Interviewer: A glutamate on one of its helices marks the site on our target, a bacterial DUF190 domain-containing protein. The target sequence is: MKSIDVVMVRVYITEASHLLDKVVNYLTKEVKIRGFSVFRAISGAGDSGKHSSFLLDLSLDLPLTIEFFDSKEKVEMALDYLSTIIKHEHIVFWDAKAND

The starting binder is a nanobody, numbered sequentially along its chain rather than by an antibody scheme: QVQLQESGGGLVQAGGSLRLSCAASGHTFSTNPMGWFRQAPGKEREFVGAITRFLSITSYADSVKDRFTISRDNAKNTVYLEMNNLKPEDTAVYYCAAARRRQGGILRESGVEYWGQGTQVTVSS

Computed backbone of the complex, before any changes:
């Protein structure tokens, strides 16, 4: 049983941004990631002014989180795209291991 | 706008080592994939190597593979080219390049958005 190196990505958007379909379409059709999950937050909050914060200000539209992982090459392509439409502080990624 | 300034060129004996630096102004190279090209007298400018924007994935021309190493320091907005076991045929003007974001595969001259001014590397036998 063999583990492989992957990069995990979480992207934080709001429903009001109307970015979900755009992001999912790009990830599935252009990057061709193997899978993703979307989570709806029960609550959330933002931090204003100090530094980039991934938390959104509380509003009537709650945060959505898009989560996926893949190879470094596919994730690099995904990050290139996401950075053009999403605030940099709302994109988080890290190295991980996955089972093959 | 991105401005690129190379430094570290010079004369070196064959078998020696040299480290080139490329400093990016204002807008960081964290917004662009970065690369190095070189042009020897009488030849077309050729690809040396590249490093990706987010995850620092590197690629190299076959002629320099295992001898040259590209790295980046986002805090200093600087990309480096470490050249080891230099040969006379490595003599060239070396150019730092910032590629357009969605450059996949082999970086070509047509995919470069910004060029540095170049720095001369001369390898004597």
């Amino acid at each position: 049983m063999k583990s492989i190196d992957v990069v995990m990505v979480r992207v934080y958007i709001t429903e009001a941004s109307h970015l979900l379909d755009k992001v999912v379409n790009y990830l599935t059709k252009e990057v061709k990631i193997r899978g993703f999950s979307v989570f709806r937050a029960i609550s959330g909050a933002g931090d204003s002014g100090k530094h980039s914060s991934f938390l959104l200000d509380l509003s009537l539209d709650l945060p959505l989180t898009i989560e996926f992982f893949d190879s470094k090459e596919k994730v690099e392509m995904a990050l290139d795209y996401l950075s053009t439409i999403i605030k940099h502080e709302h994109i988080v990624f890290w190295d991980a291991k996955a089972n093959d | 706008q991105v401005q690129l300034q190379e430094s570290g060129g010079g004369l070196v004996q064959a078998g020696g080592s040299l480290r080139l630096s490329c400093a990016a102004s204002g807008h960081t190279f964290s917004t662009n994939p970065m690369g190095w090209f070189r042009q020897a007298p009488g030849k077309e400018r050729e690809f040396v190597g590249a490093i990706t924007r987010f995850l620092s994935i590197t690629s190299y021309a076959d002629s320099v593979k295992d001898r040259f190493t590209i790295s980046r320091d986002n805090a200093k907005n600087t990309v480096y080219l470490e050249m080891n076991n230099l040969k006379p045929e490595d003599t060239a003007v070396y150019y730092c390049a910032a590629a357009r974001r969605r450059q996949g595969g082999i970086l070509r001259e047509s995919g470069v958005e910004y060029w540095g001014q170049g720095t001369q590397v001369t390898v004597s036998s």

How do they meet?

Designer: That glutamate is the target's E76. The binder's CDR2 loop hydrogen-bonds to it through the backbone of R53, F54 and L55, and through T52. F54, L55 and I57 also pack against the surrounding surface, while R53 reaches the target's D80 and S83. However plausible they look, all the structures and binding effects here are computed, not measured.

Interviewer: Each candidate is compared with the reference, the best design so far. What's the likely effect of R102G?

Designer: Likely a gain in binding. The arginine, in the binder's CDR3, only grazes the target's Y26. With glycine there, the backbone of G102, Q103, G104 and G105 hydrogen-bonds to the target's D80. Glycine probably lets the loop curl its amide groups around the carboxylate. This becomes the reference.

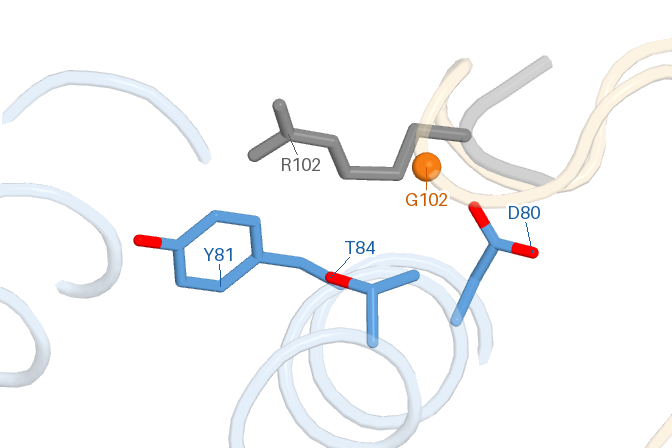
R102G near the target's D80, Y81 and T84, with the old binder laid onto the new pose, the old side chain gray, the new residue orange and target residues blue. Dashes in these pictures mark polar contacts in a single prediction; a bond that most other predictions lack is treated as absent in the text.

Interviewer: Does N32R+L55F+R101G strengthen or weaken the complex?

Designer: It is predicted to strengthen it. The binder's F55 keeps leucine's contacts and adds the target's V7 and L79, a greasy patch that should suit an aromatic ring. Position 32, in CDR1, makes no steady contact either way, and 101 stays peripheral. No single substitution can take the credit, and all three carry forward.

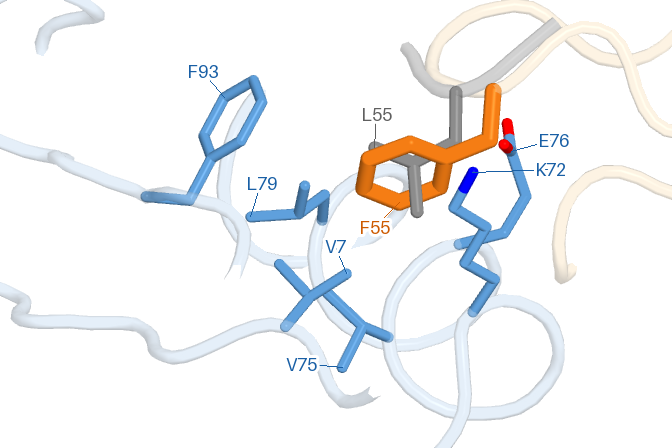
L55F among the target's V7, K72, V75, E76, L79 and F93.

Interviewer: Comment on whether P33I+F55L+G102R favours or disfavours binding.

Designer: It strongly disfavours binding in the prediction. The binder's L55 touches the same target residues as F55, and I33 gives up only a faint contact. With arginine back at 102, though, CDR3 loses its backbone bonds to D80. That is the likeliest cause, since it reverses the earlier glycine substitution. The reference stays.

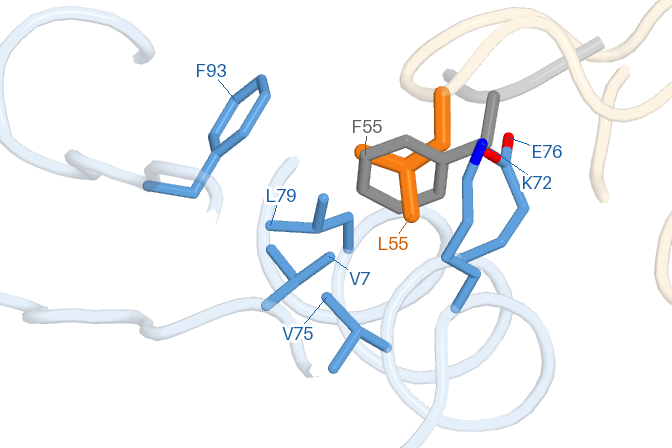
F55L beside the target's V7, K72, V75, E76, L79 and F93.

Interviewer: What's P33A likely to do to binding?

Designer: Likely nothing. The binder's proline just brushes the target's D80, and alanine makes no steady contact, so there seems little to lose. We keep the proline.

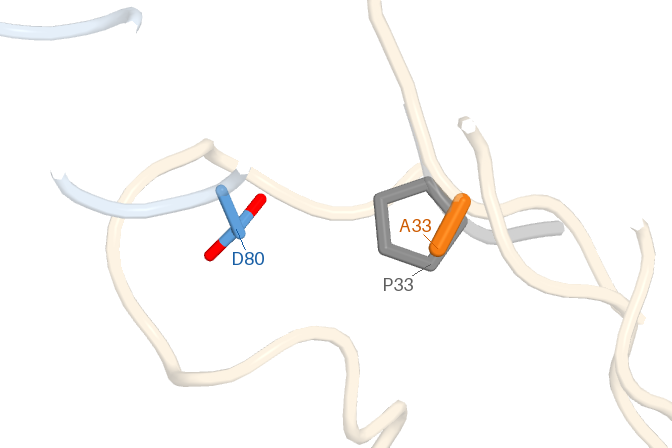
P33A near the target's D80.

Interviewer: Is the Q103I candidate worse at binding than the reference?

Designer: Yes, it is predicted to be worse. The binder's Q103 bonds to D80 through its backbone. Isoleucine loses that bond, and those from G102, G104 and G105 go too. Its branching close to the backbone may disfavour the shape of this turn, so glutamine stays.

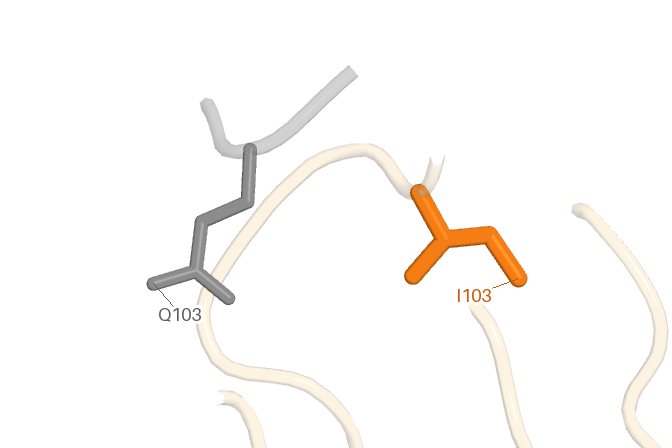
Q103I, with the old binder laid onto the new pose and no target residue close enough to draw.

Interviewer: Could you advise me whether G104Y weakens or strengthens the binder's grip?

Designer: It weakens the modelled grip. The tyrosine keeps its own backbone bond to the target's D80 and gains packing on M77, but the binder's G102 and G105 let go of D80. The new packing apparently doesn't pay for the disturbed turn, and glycine stays.

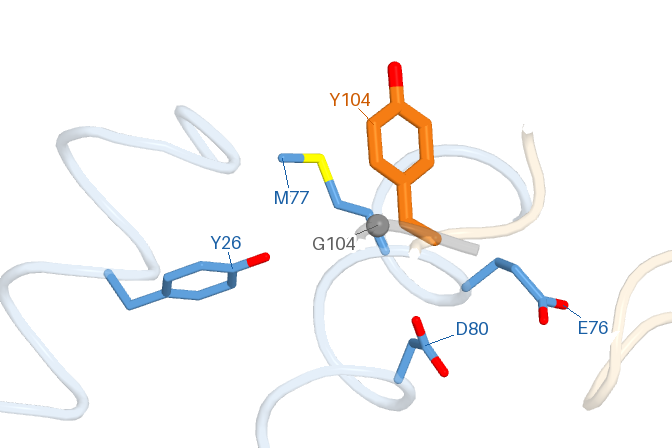
G104Y with the target's Y26, E76, M77 and D80.

Interviewer: What's the likely effect of T52Y+F55V?

Designer: Likely a large loss in binding. The candidate has no reliable docked arrangement, so I can't describe new contacts. Tyrosine may be too bulky where the binder's T52 meets E76, and valine too short for the patch F55 covers, but their effects can't be separated. Neither is kept.

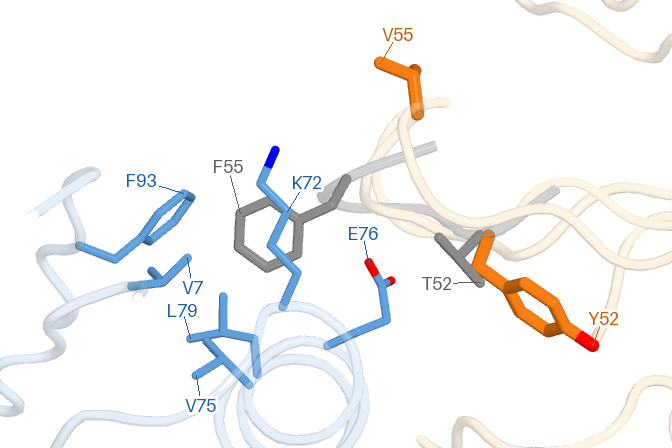
T52Y+F55V laid onto the earlier design's pose, with the target's V7, K72, V75, E76, L79 and F93.

Interviewer: Does F54R strengthen or weaken the complex?

Designer: It is expected to weaken it greatly. The binder's F54 lies against the target's E76, L79 and F93. Arginine still reaches L79 and F93 and bonds to S83, but it stops packing on E76, and neighbouring R53 loses its bonds to E76 and S83. Even beside acidic residues, a hydrophobic ring seems to serve better than a positive charge. F54 stays.

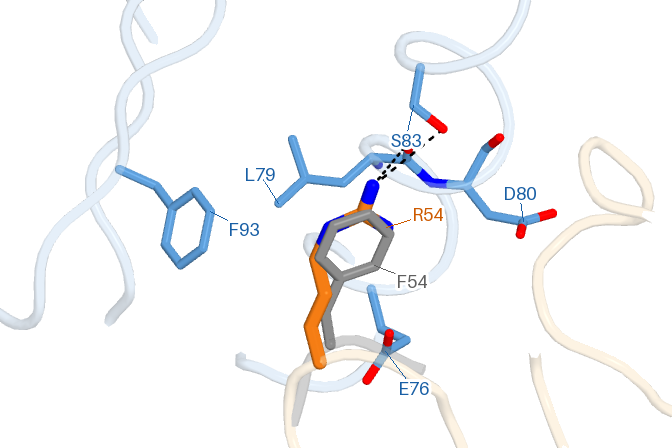
F54R with the target's E76, L79, D80, S83 and F93.

Interviewer: Comment on whether S56V+I57F+G104S favours or disfavours binding.

Designer: It heavily disfavours predicted binding. The binder's position 56 hardly meets the target either way, and F57 adds E76 to isoleucine's packing on K72 and E73. In CDR3, S104 and G105 lose their bonds to D80. I suspect the turn again, though the CDR2 substitutions may contribute. The reference holds.

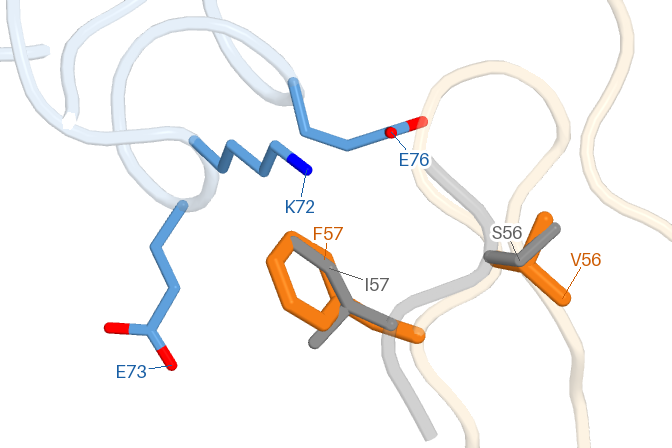
S56V+I57F beside the target's K72, E73 and E76.

Interviewer: What's P33R+I57F+Q103N likely to do to binding?

Designer: Likely diminish it sharply. The binder's R33 finds no steady partner, and F57 again adds packing on E76. N103, G104 and G105 lose their bonds to D80, while G102 gains one to the target's Y26. That suggests a rearranged CDR3, though I can't pin it on one substitution. None carries forward.

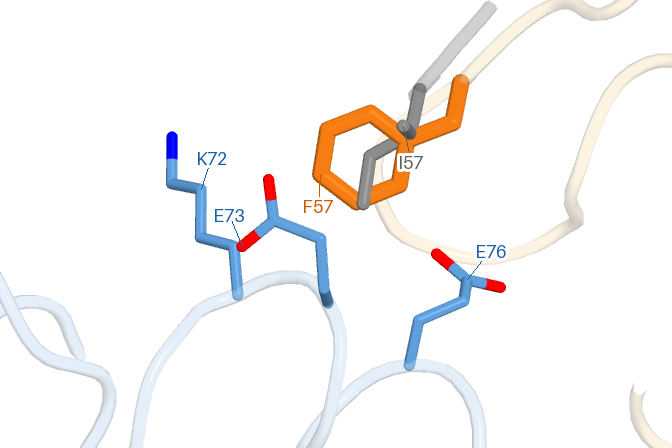
I57F against the target's K72, E73 and E76.

Interviewer: Is the R53L+F55W candidate worse at binding than the reference?

Designer: Yes, far worse by prediction. The binder's L53 keeps the backbone bond to E76 but lacks arginine's bond to S83, and G105 releases D80. W55 touches the same target residues as F55. Losing a positive charge near an acidic surface could hurt, as could crowding by the larger ring, but the contacts don't settle which. Both are dropped.

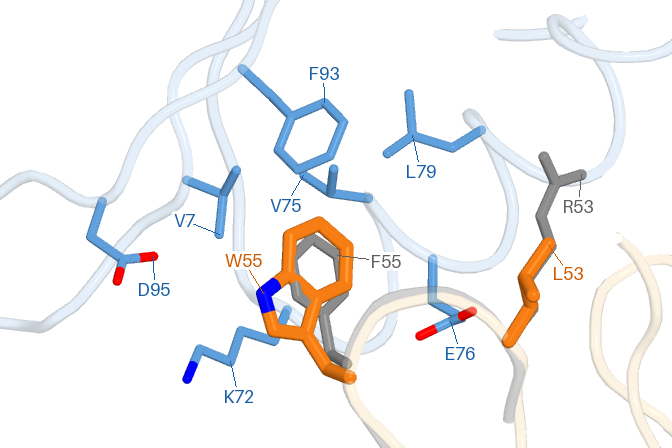
R53L+F55W with the target's V7, K72, V75, E76, L79, F93 and D95.

Interviewer: Could you advise me whether T52E weakens or strengthens the grip?

Designer: It weakens the computed grip a great deal. The binder's threonine hydrogen-bonds to the target's E76, whereas glutamate puts one negative charge beside another. Repulsion probably unsettles the wider interface, since G104 and G105 also lose D80. T52 stays.

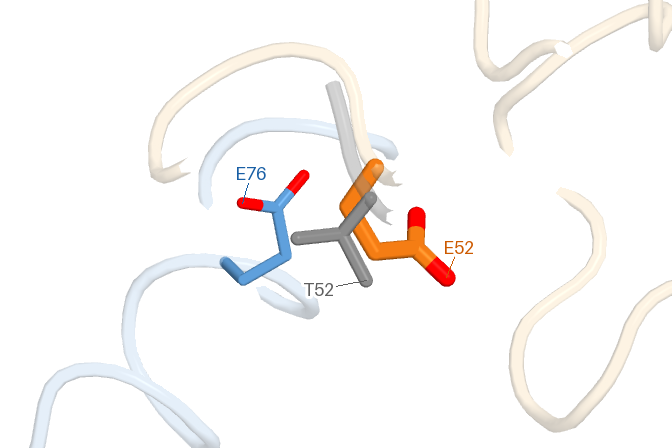
T52E next to the target's E76.

Interviewer: What's the likely effect of F54M+G104I+G105V?

Designer: Likely a large loss, and the model can't place this binder with confidence. The substitutions remove a packing ring from CDR2 and put branched side chains on CDR3 positions that bond to D80. Either change could be responsible. The reference is unchanged.

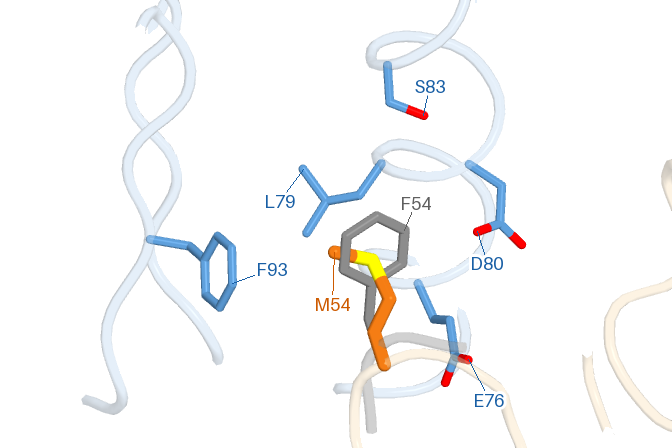
F54M with the target's E76, L79, D80, S83 and F93.

Interviewer: Does R53K+F54R+G104Y strengthen or weaken the complex?

Designer: It is predicted to weaken it severely, with no trustworthy pose to read contacts from. F54R and G104Y each fare poorly alone, so this says little about lysine at the binder's position 53. None is kept.

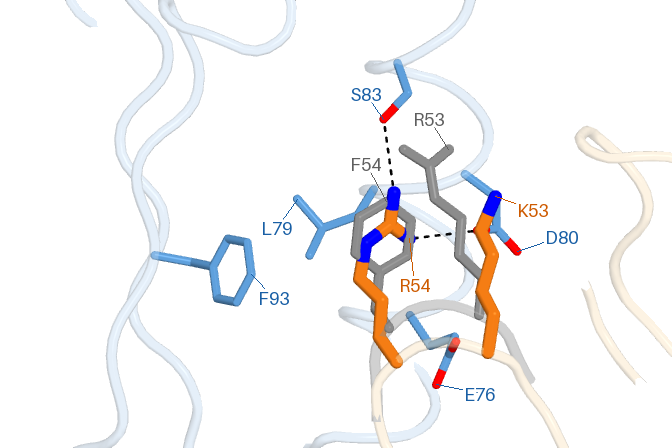
R53K+F54R near the target's E76, L79, D80, S83 and F93.

Interviewer: Comment on whether F29D+T31I favours or disfavours binding.

Designer: It favours binding in the prediction. Neither CDR1 position makes steady contact with the target, before or after. Elsewhere, the binder's R32 takes over the bond to S83 from R53, I57 gains packing on E76, and F54 leaves F93. CDR1 may settle differently, but these shifts don't clearly explain the gain. The pair enters the reference.

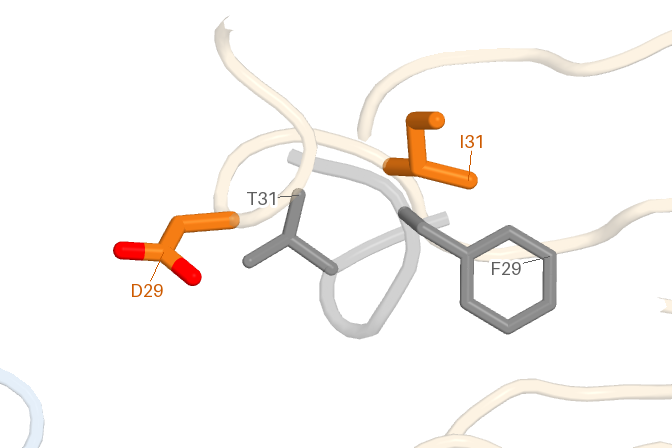
F29D+T31I, with the old binder laid onto the new pose and no target residue close enough to draw.

Interviewer: What's G102Q+G104Y likely to do to binding?

Designer: Likely diminish it a great deal. Both of these binder glycines bond to the target's D80, and neither replacement holds any steady contact. Q103 also loses D80, and R32 loses S83. This fits a turn that needs glycine's flexibility, so the reference stays.

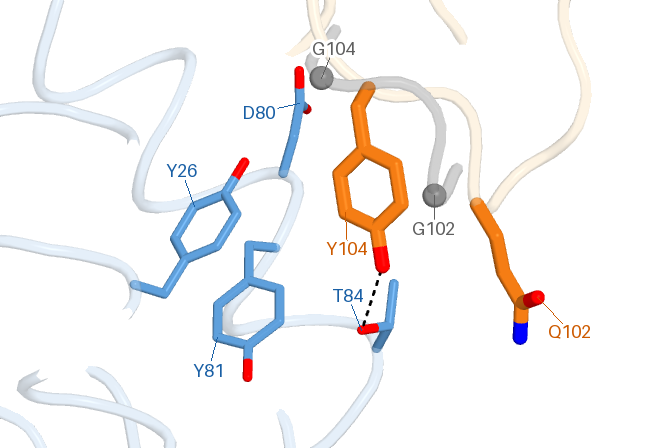
G102Q+G104Y, with the old binder laid onto the new pose, near the target's Y26, D80, Y81 and T84.

Interviewer: Which design comes out best overall?

Designer: The one carrying F29D+T31I+N32R+L55F+R101G+R102G. It is predicted to bind far better than the start, with a confidently modelled interface. Its sequence is: QVQLQESGGGLVQAGGSLRLSCAASGHTDSIRPMGWFRQAPGKEREFVGAITRFFSITSYADSVKDRFTISRDNAKNTVYLEMNNLKPEDTAVYYCAAARGGQGGILRESGVEYWGQGTQVTVSS

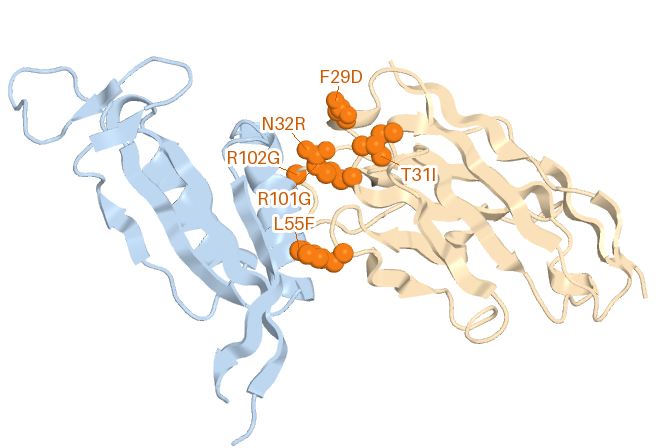
The whole final complex, with the target pale blue, the binder pale orange and side chains that differ from the start as orange spheres.

Interviewer: What does this target want from a binder?

Designer: The predictions favour holding both of its helical acids, E76 and D80, largely with backbone hydrogen bonds. For E76, that means the binder's residues 53 to 55, supported by a small, polar threonine at 52. Hydrophobic side chains pack around it: phenylalanine at 54 on L79, phenylalanine at 55 on V7, V75, L79 and F93, and isoleucine at 57 along K72 and E73. For D80, they favour a flexible CDR3 turn of G102, Q103, G104 and G105, with R32 alongside reaching S83.

They disfavour a negative charge at 52, arginine in place of the ring at 54, and bulky or branched replacements in the CDR3 turn, even one that adds packing of its own.